# Mutating a minibinder against a bacterial DUF6935 domain-containing protein

The site on this bacterial DUF6935 domain-containing protein is largely helical, with alanine, leucine and methionine set among lysine, arginine and glutamine. A binder has to cover the nonpolar side chains while accommodating their long, polar neighbours. The starting design is a 63-residue minibinder with three helices.

Target sequence: MSIFDQMKSKAQSQLKTAARSAMQNLGNQKETFTFAALPESVDQMRALPEAAMDTPFKTAALTVCALCAFAADQAVGTELLNFLRGPRPLNGQDISFIKDRFRGGARSYIIFSYFAGATPENNYTPAQPYTVTISSDPHSYDEENYARLYVACGGADSPRPVKLRKKADGQWCLWEQYLLTDIRQPKANDPWA

Starting design: QISESAIDKALENLIKKAKEAGVSAKEALKEAEKEVKLHPENFSPSDILLFKKVLKRYKKKYQ

Predicted complex (target, then binder):
């Protein structure tokens, strides 16, 4: 094989790899985020690299963290959600809805189900460090300046959506989250277990 | 559905990388088309139709 044939073959192989990557990324993406500790204040959240919010995946992952904070302390969780929501803070009805979904703590396990290792069988006890997986699909970016992404959940057969909205400065803010829907109850809550 | 602008950005970046490697834009577009055909599971039918529409425009531009 001549040197020219080797150069052409290498260039063609590089093109094939680049095209595969480009088309796979266009259709589907998946990204994991790992937290050694969950943020308990706006200052702690702001210190995370994900707080740049320069991709919708980062903001989706932080939304899980903010809801964990809400389950532990409504005031802290509200501050974190408002940080992520940018110009669109929660109103009283929004706060009441989230509080009602947790049912005084009886349903706090739902938010922990989004971390790796959390299953009904271990009462949604996440592996540490806390790891959340965010994915897109071919329809995630159908609406301009919006992203609908999905958070992998140990208590359901399908991931749950989060919708992000892009500001003019490129920052992705939380628009809507659908993470507090019913899932399989933990083993400890099953009277027949 | 993927956005038309996302397809534009993906194809423009691929063409740029192809030119840097000494490969024509026409060949880059052909390879992108092959990849979509090889992995239709990554796309909805409407995404494939939109991709074909944008791709046809690029094939004409880089004839």
């Amino acid at each position: 094989m001549s040197i020219f044939d080797q150069m052409k073959s290498k260039a063609q192989s590089q093109l094939k790899t680049a095209a595969r990557s480009a088309m796979q990324n266009l259709g589907n993406q998946k990204e994991t985020f790992t937290f050694a500790a969950l943020p308990e204040s706006v200052d702690q959240m702001r210190a995370l690299p994900e707080a740049a919010m320069d991709t919708p995946f980062k903001t989706a992952a932080l939304t899980v963290c903010a809801l964990c904070a809400f389950a532990a302390d409504q005031a802290v969780g509200t501050e974190l959600l408002n940080f992520l929501r940018g110009p669109r803070p929660l109103n009283g009805q929004d706060i009441s809805f989230i509080k009602d979904r947790f049912r005084g703590g009886a349903r706090s396990y739902i938010i922990f189900s989004y971390f790796a290792g959390a299953t009904p069988e271990n009462n949604y006890t996440p592996a540490q460090p806390y790891t959340v997986t965010i994915s897109s699909d071919p329809h995630s970016y159908d609406e301009e300046n919006y992203a609908r992404l999905y958070v992998a959940c140990g208590g359901a057969d399908s991931p749950r959506p989060v919708k992000l909205r892009k500001k003019a400065d490129g920052q992705w803010c939380l628009w809507e989250q659908y993470l507090l829907t019913d899932i399989r109850q933990p083993k400890a809550n099953d009277p027949w277990a | 559905q993927i956005s038309e602008s996302a397809i534009d950005k993906a194809l423009e970046n691929l063409i740029k990388k192809a030119k840097e490697a000494g490969v024509s834009a026409k060949e880059a577009l052909k390879e992108a088309e092959k990849e979509v055909k090889l992995h239709p599971e990554n796309f909805s039918p409407s995404d494939i139709l939109l991709f074909k529409k944008v791709l046809k425009r690029y094939k004409k531009k880089y004839q």

All structures and outcomes are computed rather than measured, each effect coming from a comparison of how predicted interfaces score. Every step mutates the working design, the best binder up to that point, and is judged against it.

## Step 1: L14M

L14, in the binder's first helix, rests against target A18 and A19. With methionine there, the design is predicted to bind worse. The variant cannot be placed reliably, so its contacts are unknown. Leucine's branched, less flexible side chain may cover these small alanines better.

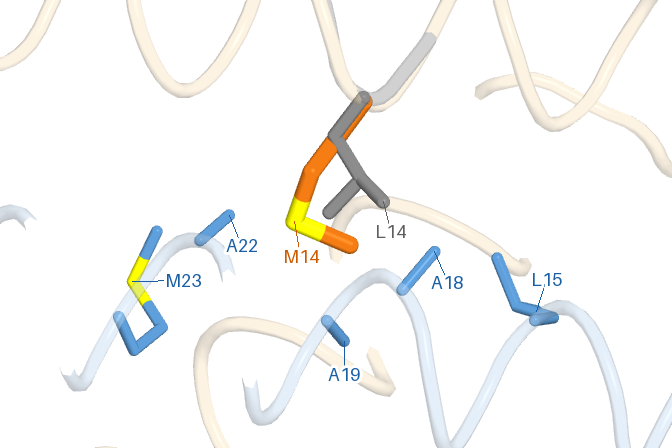
L14M laid onto the earlier pose, with the old side chain gray, the new one orange, and target L15, A18, A19, A22 and M23 blue. These views use one predicted model apiece and draw its polar contacts as dashes; only those that persist from model to model count as bonds in the text.

## Step 2: E27M + V36F

In the second helix, binder E27 hydrogen-bonds to target Q12, and binder V36 contacts target M23. Computed binding is essentially unchanged, and neither mutation is kept. The new M27 meets target L15, while F36 stays on target M23. Other nonpolar contacts come and go, and binder K34 approaches the like-charged target K16, so gains and losses may cancel.

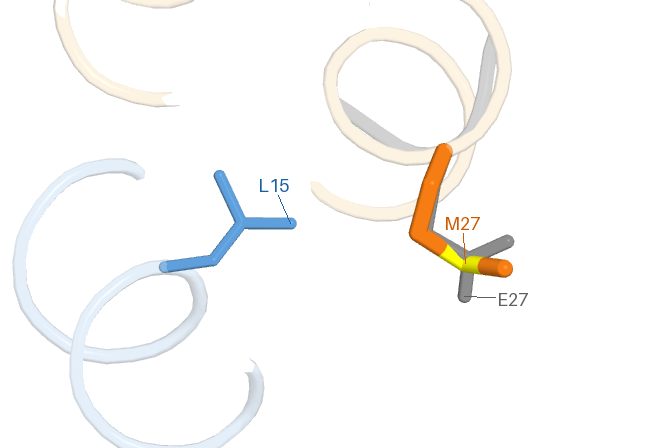
E27M beside target L15, with the old binder laid onto the new pose.

## Step 3: L11H

Binder L11, in the first helix, only grazes target M23. The histidine variant is a poorer predicted binder and has no dependable placement. So marginal a contact explains little; a polar ring may instead disturb the binder's own packing.

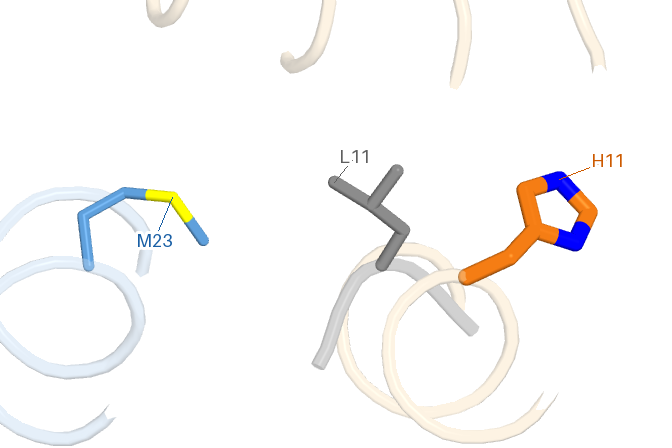
L11H near target M23, laid onto the earlier pose.

## Step 4: I2V + D47P

I2, in the binder's opening loop, lies against target L26, while D47 in its third helix brushes target P138. Computed binding goes down, and the bound arrangement becomes uncertain. Valine shortens a nonpolar contact and proline can distort a helix, so either could be responsible.

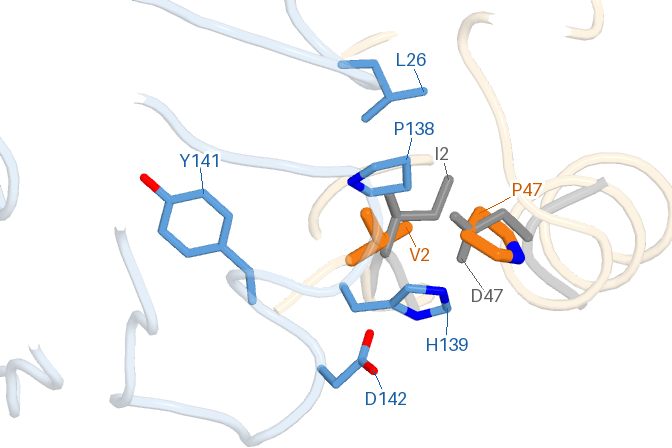
I2V + D47P on the earlier pose, with target L26, P138, H139, Y141 and D142.

## Step 5: I2A

Binder I2, the neighbour of target L26, now changes alone. Predicted binding is weaker. No trustworthy pose emerges, but alanine's methyl group is probably too short to replace isoleucine against the leucine.

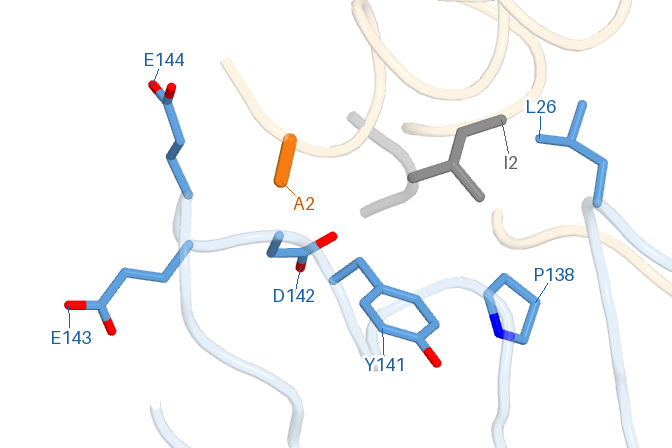
I2A on the earlier pose, with target residues including L26, P138 and Y141.

## Step 6: L14G + V23F

Binder L14 covers target A18 and A19, and binder V23, in the loop after the first helix, touches target A11. The pair is inferior by the score, with no reliable contacts to inspect. Glycine removes a side chain and tends to loosen helices, though crowding by the phenylalanine is also possible.

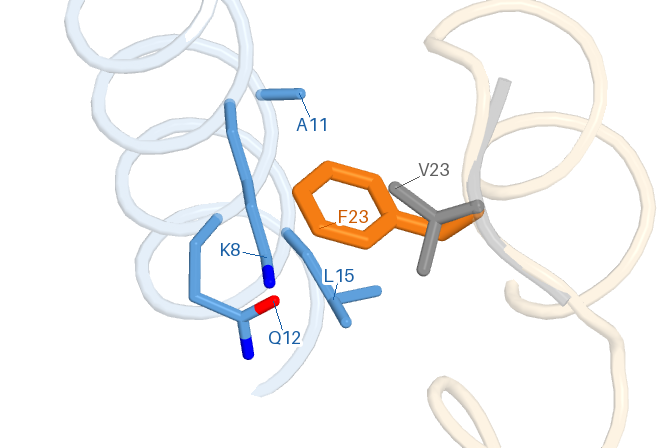
V23F on the earlier pose, near target K8, A11, Q12 and L15.

## Step 7: A32V + D47R

Binder A32, in the second helix, sits against target M23, and binder D47 skims target P138. This variant is predicted to bind worse, and its position on the target is unresolved. Valine may crowd the methionine, or the charge reversal may be unfavorable; the two effects cannot be separated.

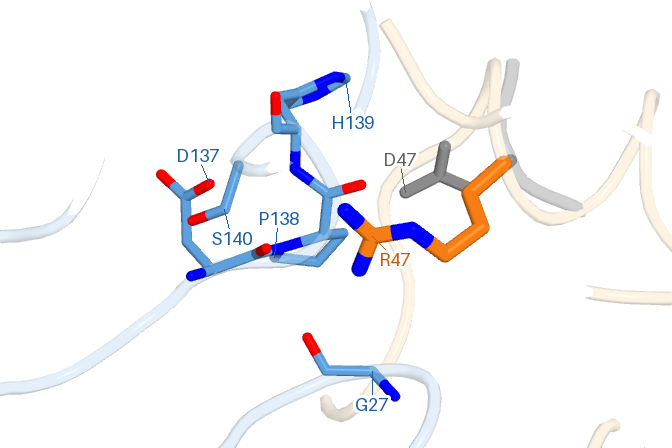
D47R on the earlier pose, near target G27, D137, P138, H139 and S140.

## Step 8: A21F

A21, late in the binder's first helix, scarcely reaches target A11 and Q14. Computed binding goes up, and A21F enters the working design. The ring lies against target Q14 and L15, and binder F43 gains contact with target M23. The larger side chain probably buries surface that alanine leaves open.

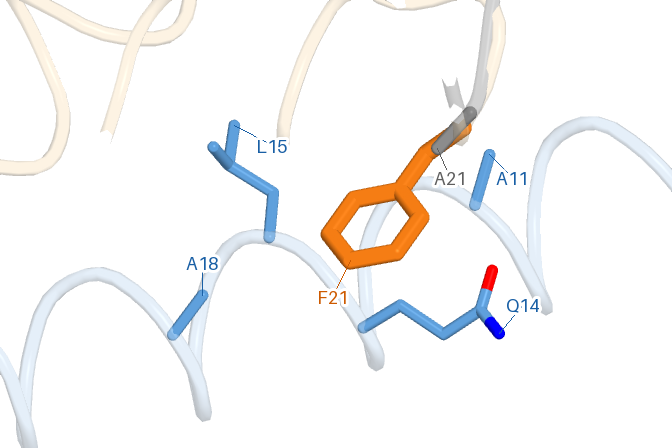
A21F with target A11, Q14, L15 and A18, the old binder laid onto the new pose.

## Step 9: L11F + F43L

Binder L11 lightly touches target M23, while the binder's loop residue F43 covers target M23, L26 and G27. Predicted binding stays about level, and the pair is not retained. F11 remains peripheral, L43 keeps only target L26, and binder V23 loses target A11. Both mutated positions may tolerate another large nonpolar residue, unless opposing effects cancel.

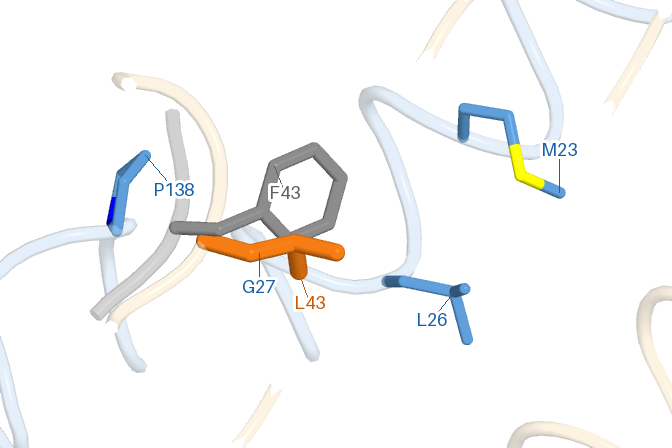
F43L with target M23, L26, G27 and P138.

## Step 10: I2F

An aromatic ring replaces binder I2 beside target L26. The result is a poorer predicted binder. F2 still meets that leucine, but binder F43 no longer does, suggesting that the bulkier ring interferes with their shared contact.

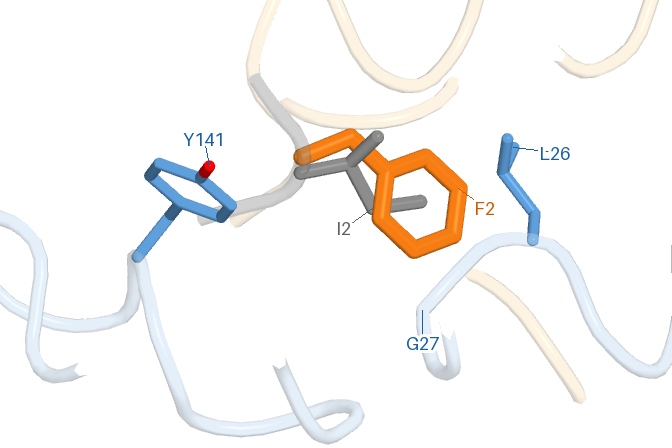
I2F with target L26, G27 and Y141, the old binder laid onto the new pose.

## Step 11: V23L + E35Q

Binder V23 touches target A11. E35, in the binder's second helix, lies across target A19, R20 and M23 and forms a salt bridge with the arginine. Predicted binding is stronger, and both mutations join A21F.

L23 reaches target A11, Q12 and L15, while Q35 keeps the glutamate's neighbours without the salt bridge. Binder I2, L14 and H39 gain target G27, L15 and Q24, respectively, and binder F43 loses target M23. Leucine's longer reach may outweigh the lost charge pair, but neither mutation is tested alone.

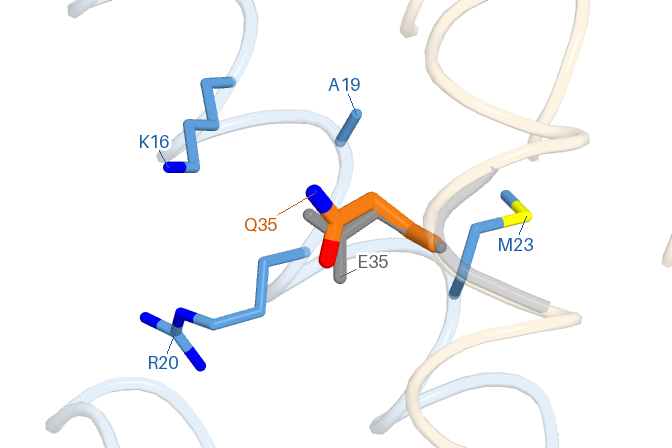
E35Q with target K16, A19, R20 and M23, the old binder laid onto the new pose.

## Step 12: K30E + N42T

Binder K30, in the second helix, has no persistent partner on the target. The binder's loop residue N42 makes a backbone-to-backbone hydrogen bond with target N28 and also hydrogen-bonds to target Y141. The variant is superior by the score, so both mutations are carried forward.

E30 also lacks a partner, and T42 retains only the backbone bond. Elsewhere, binder A18 meets target L15, binder E41 contacts and hydrogen-bonds to target W172, and binder I7 leaves target L26. The benefit appears indirect, perhaps through a shifted loop, and cannot be assigned to either mutation.

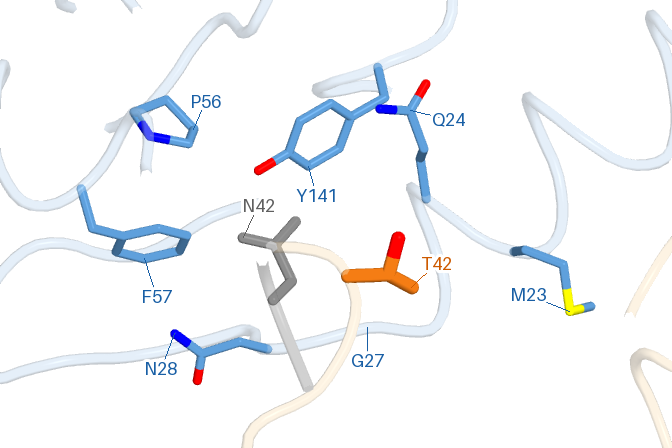
N42T with target residues including G27, N28 and Y141.

## Step 13: E31S + F51L

Binder E31, in the second helix, stretches along target L15, K16 and A19, and binder F51, in the third, contacts target M23. Computed binding goes down sharply. S31 retains only target L15, and L51 has no lasting hold on the target. Both side chains are smaller, so lost coverage is the likely cause, in unknown shares.

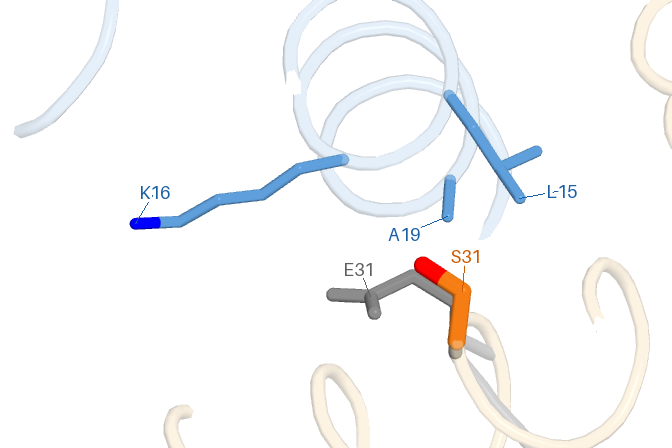
E31S with target L15, K16 and A19.

## Step 14: I2R

Binder I2 now lies against target L26 and G27. With arginine, the design is predicted to bind worse. R2 gives up both contacts and merely brushes target Q29, consistent with a charged group being ill suited to this nonpolar patch.

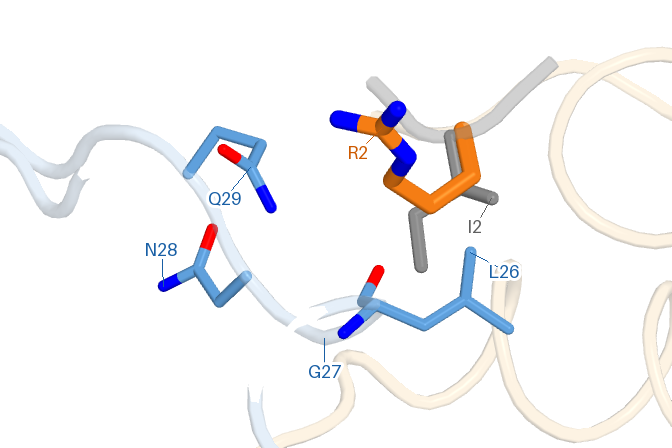
I2R with target L26, G27, N28 and Q29.

## Step 15: E33R

Binder E33, in the second helix, makes no consistent contact with the target. Reversing its charge gives weaker predicted binding. R33 is equally detached, and binder T42 gains contact with target Y141, so the contacts do not explain the decline.

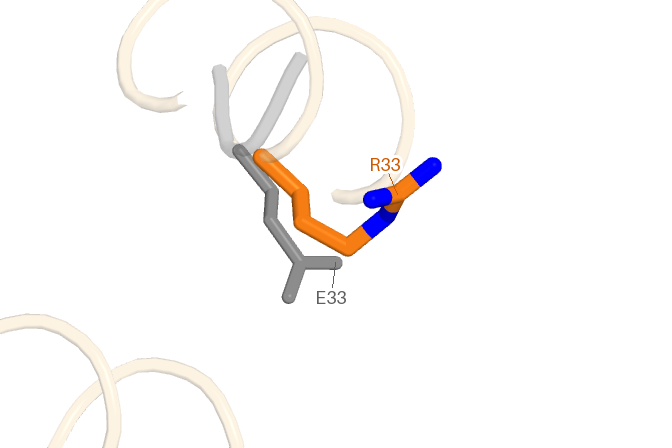
E33R, with no target residue close enough to be drawn.

## Step 16: A18V

Binder A18, in the first helix, sits against target L15. The valine variant is a far poorer predicted binder. V18 keeps that contact, but binder L14, F21 and L23 lose target L15, A11 and Q12, respectively. Binder I7, F21 and H39 gain target L26, A18 and R20, in that order. The branched side chain probably wedges apart a closely fitted cluster.

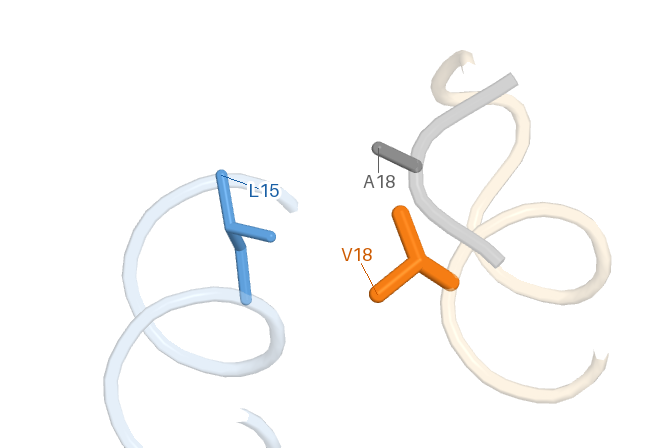
A18V beside target L15.

## The final design: A21F + V23L + K30E + E35Q + N42T

The best design overall comes from step 12. It is predicted to bind far better than the start, and its interface is modelled with confidence.

Final sequence: QISESAIDKALENLIKKAKEFGLSAKEALEEAEKQVKLHPETFSPSDILLFKKVLKRYKKKYQ

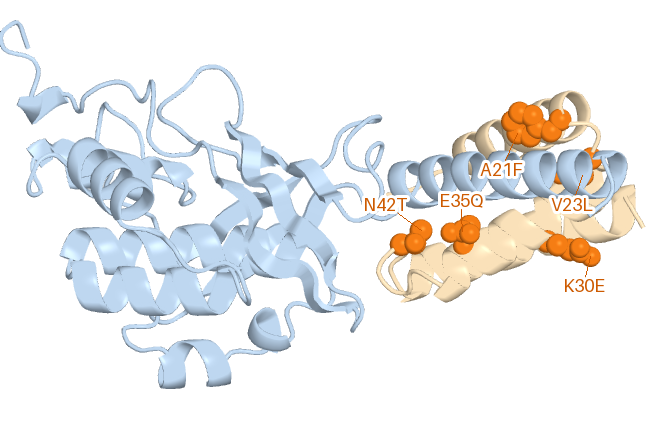
The final complex, with the target pale blue, the binder pale orange and the side chains that differ from the start as orange spheres.

## What the predictions favor

The predictions favor close, mostly nonpolar coverage of the target helix from A11 to L26. Around target L15, they prefer leucine at binder position 14, a small alanine at 18 and an aromatic ring at 21. Binder L23, introduced together with Q35, extends this cluster.

Along the middle, the long polar side chains of binder E31 and Q35 lie beside target K16, A19 and R20, and a salt bridge to that arginine appears dispensable. Nonpolar binder A32, V36 and F51 surround target M23. At target L26 and G27, binder I2 is preferred over every replacement tried, with a large nonpolar residue at binder position 43 alongside. A polar binder loop completes the interface: H39 and E41 engage target K166, E41 also bonds to target W172, and the backbone of T42 pairs with target N28.

The single mutations to avoid are those that add branched bulk at binder position 18, shrink, enlarge or charge I2, or introduce H11, M14 or R33. Shortening E31 and F51 together is strongly disfavored, while the evidence against changing A32 or D47 rests only on paired mutations.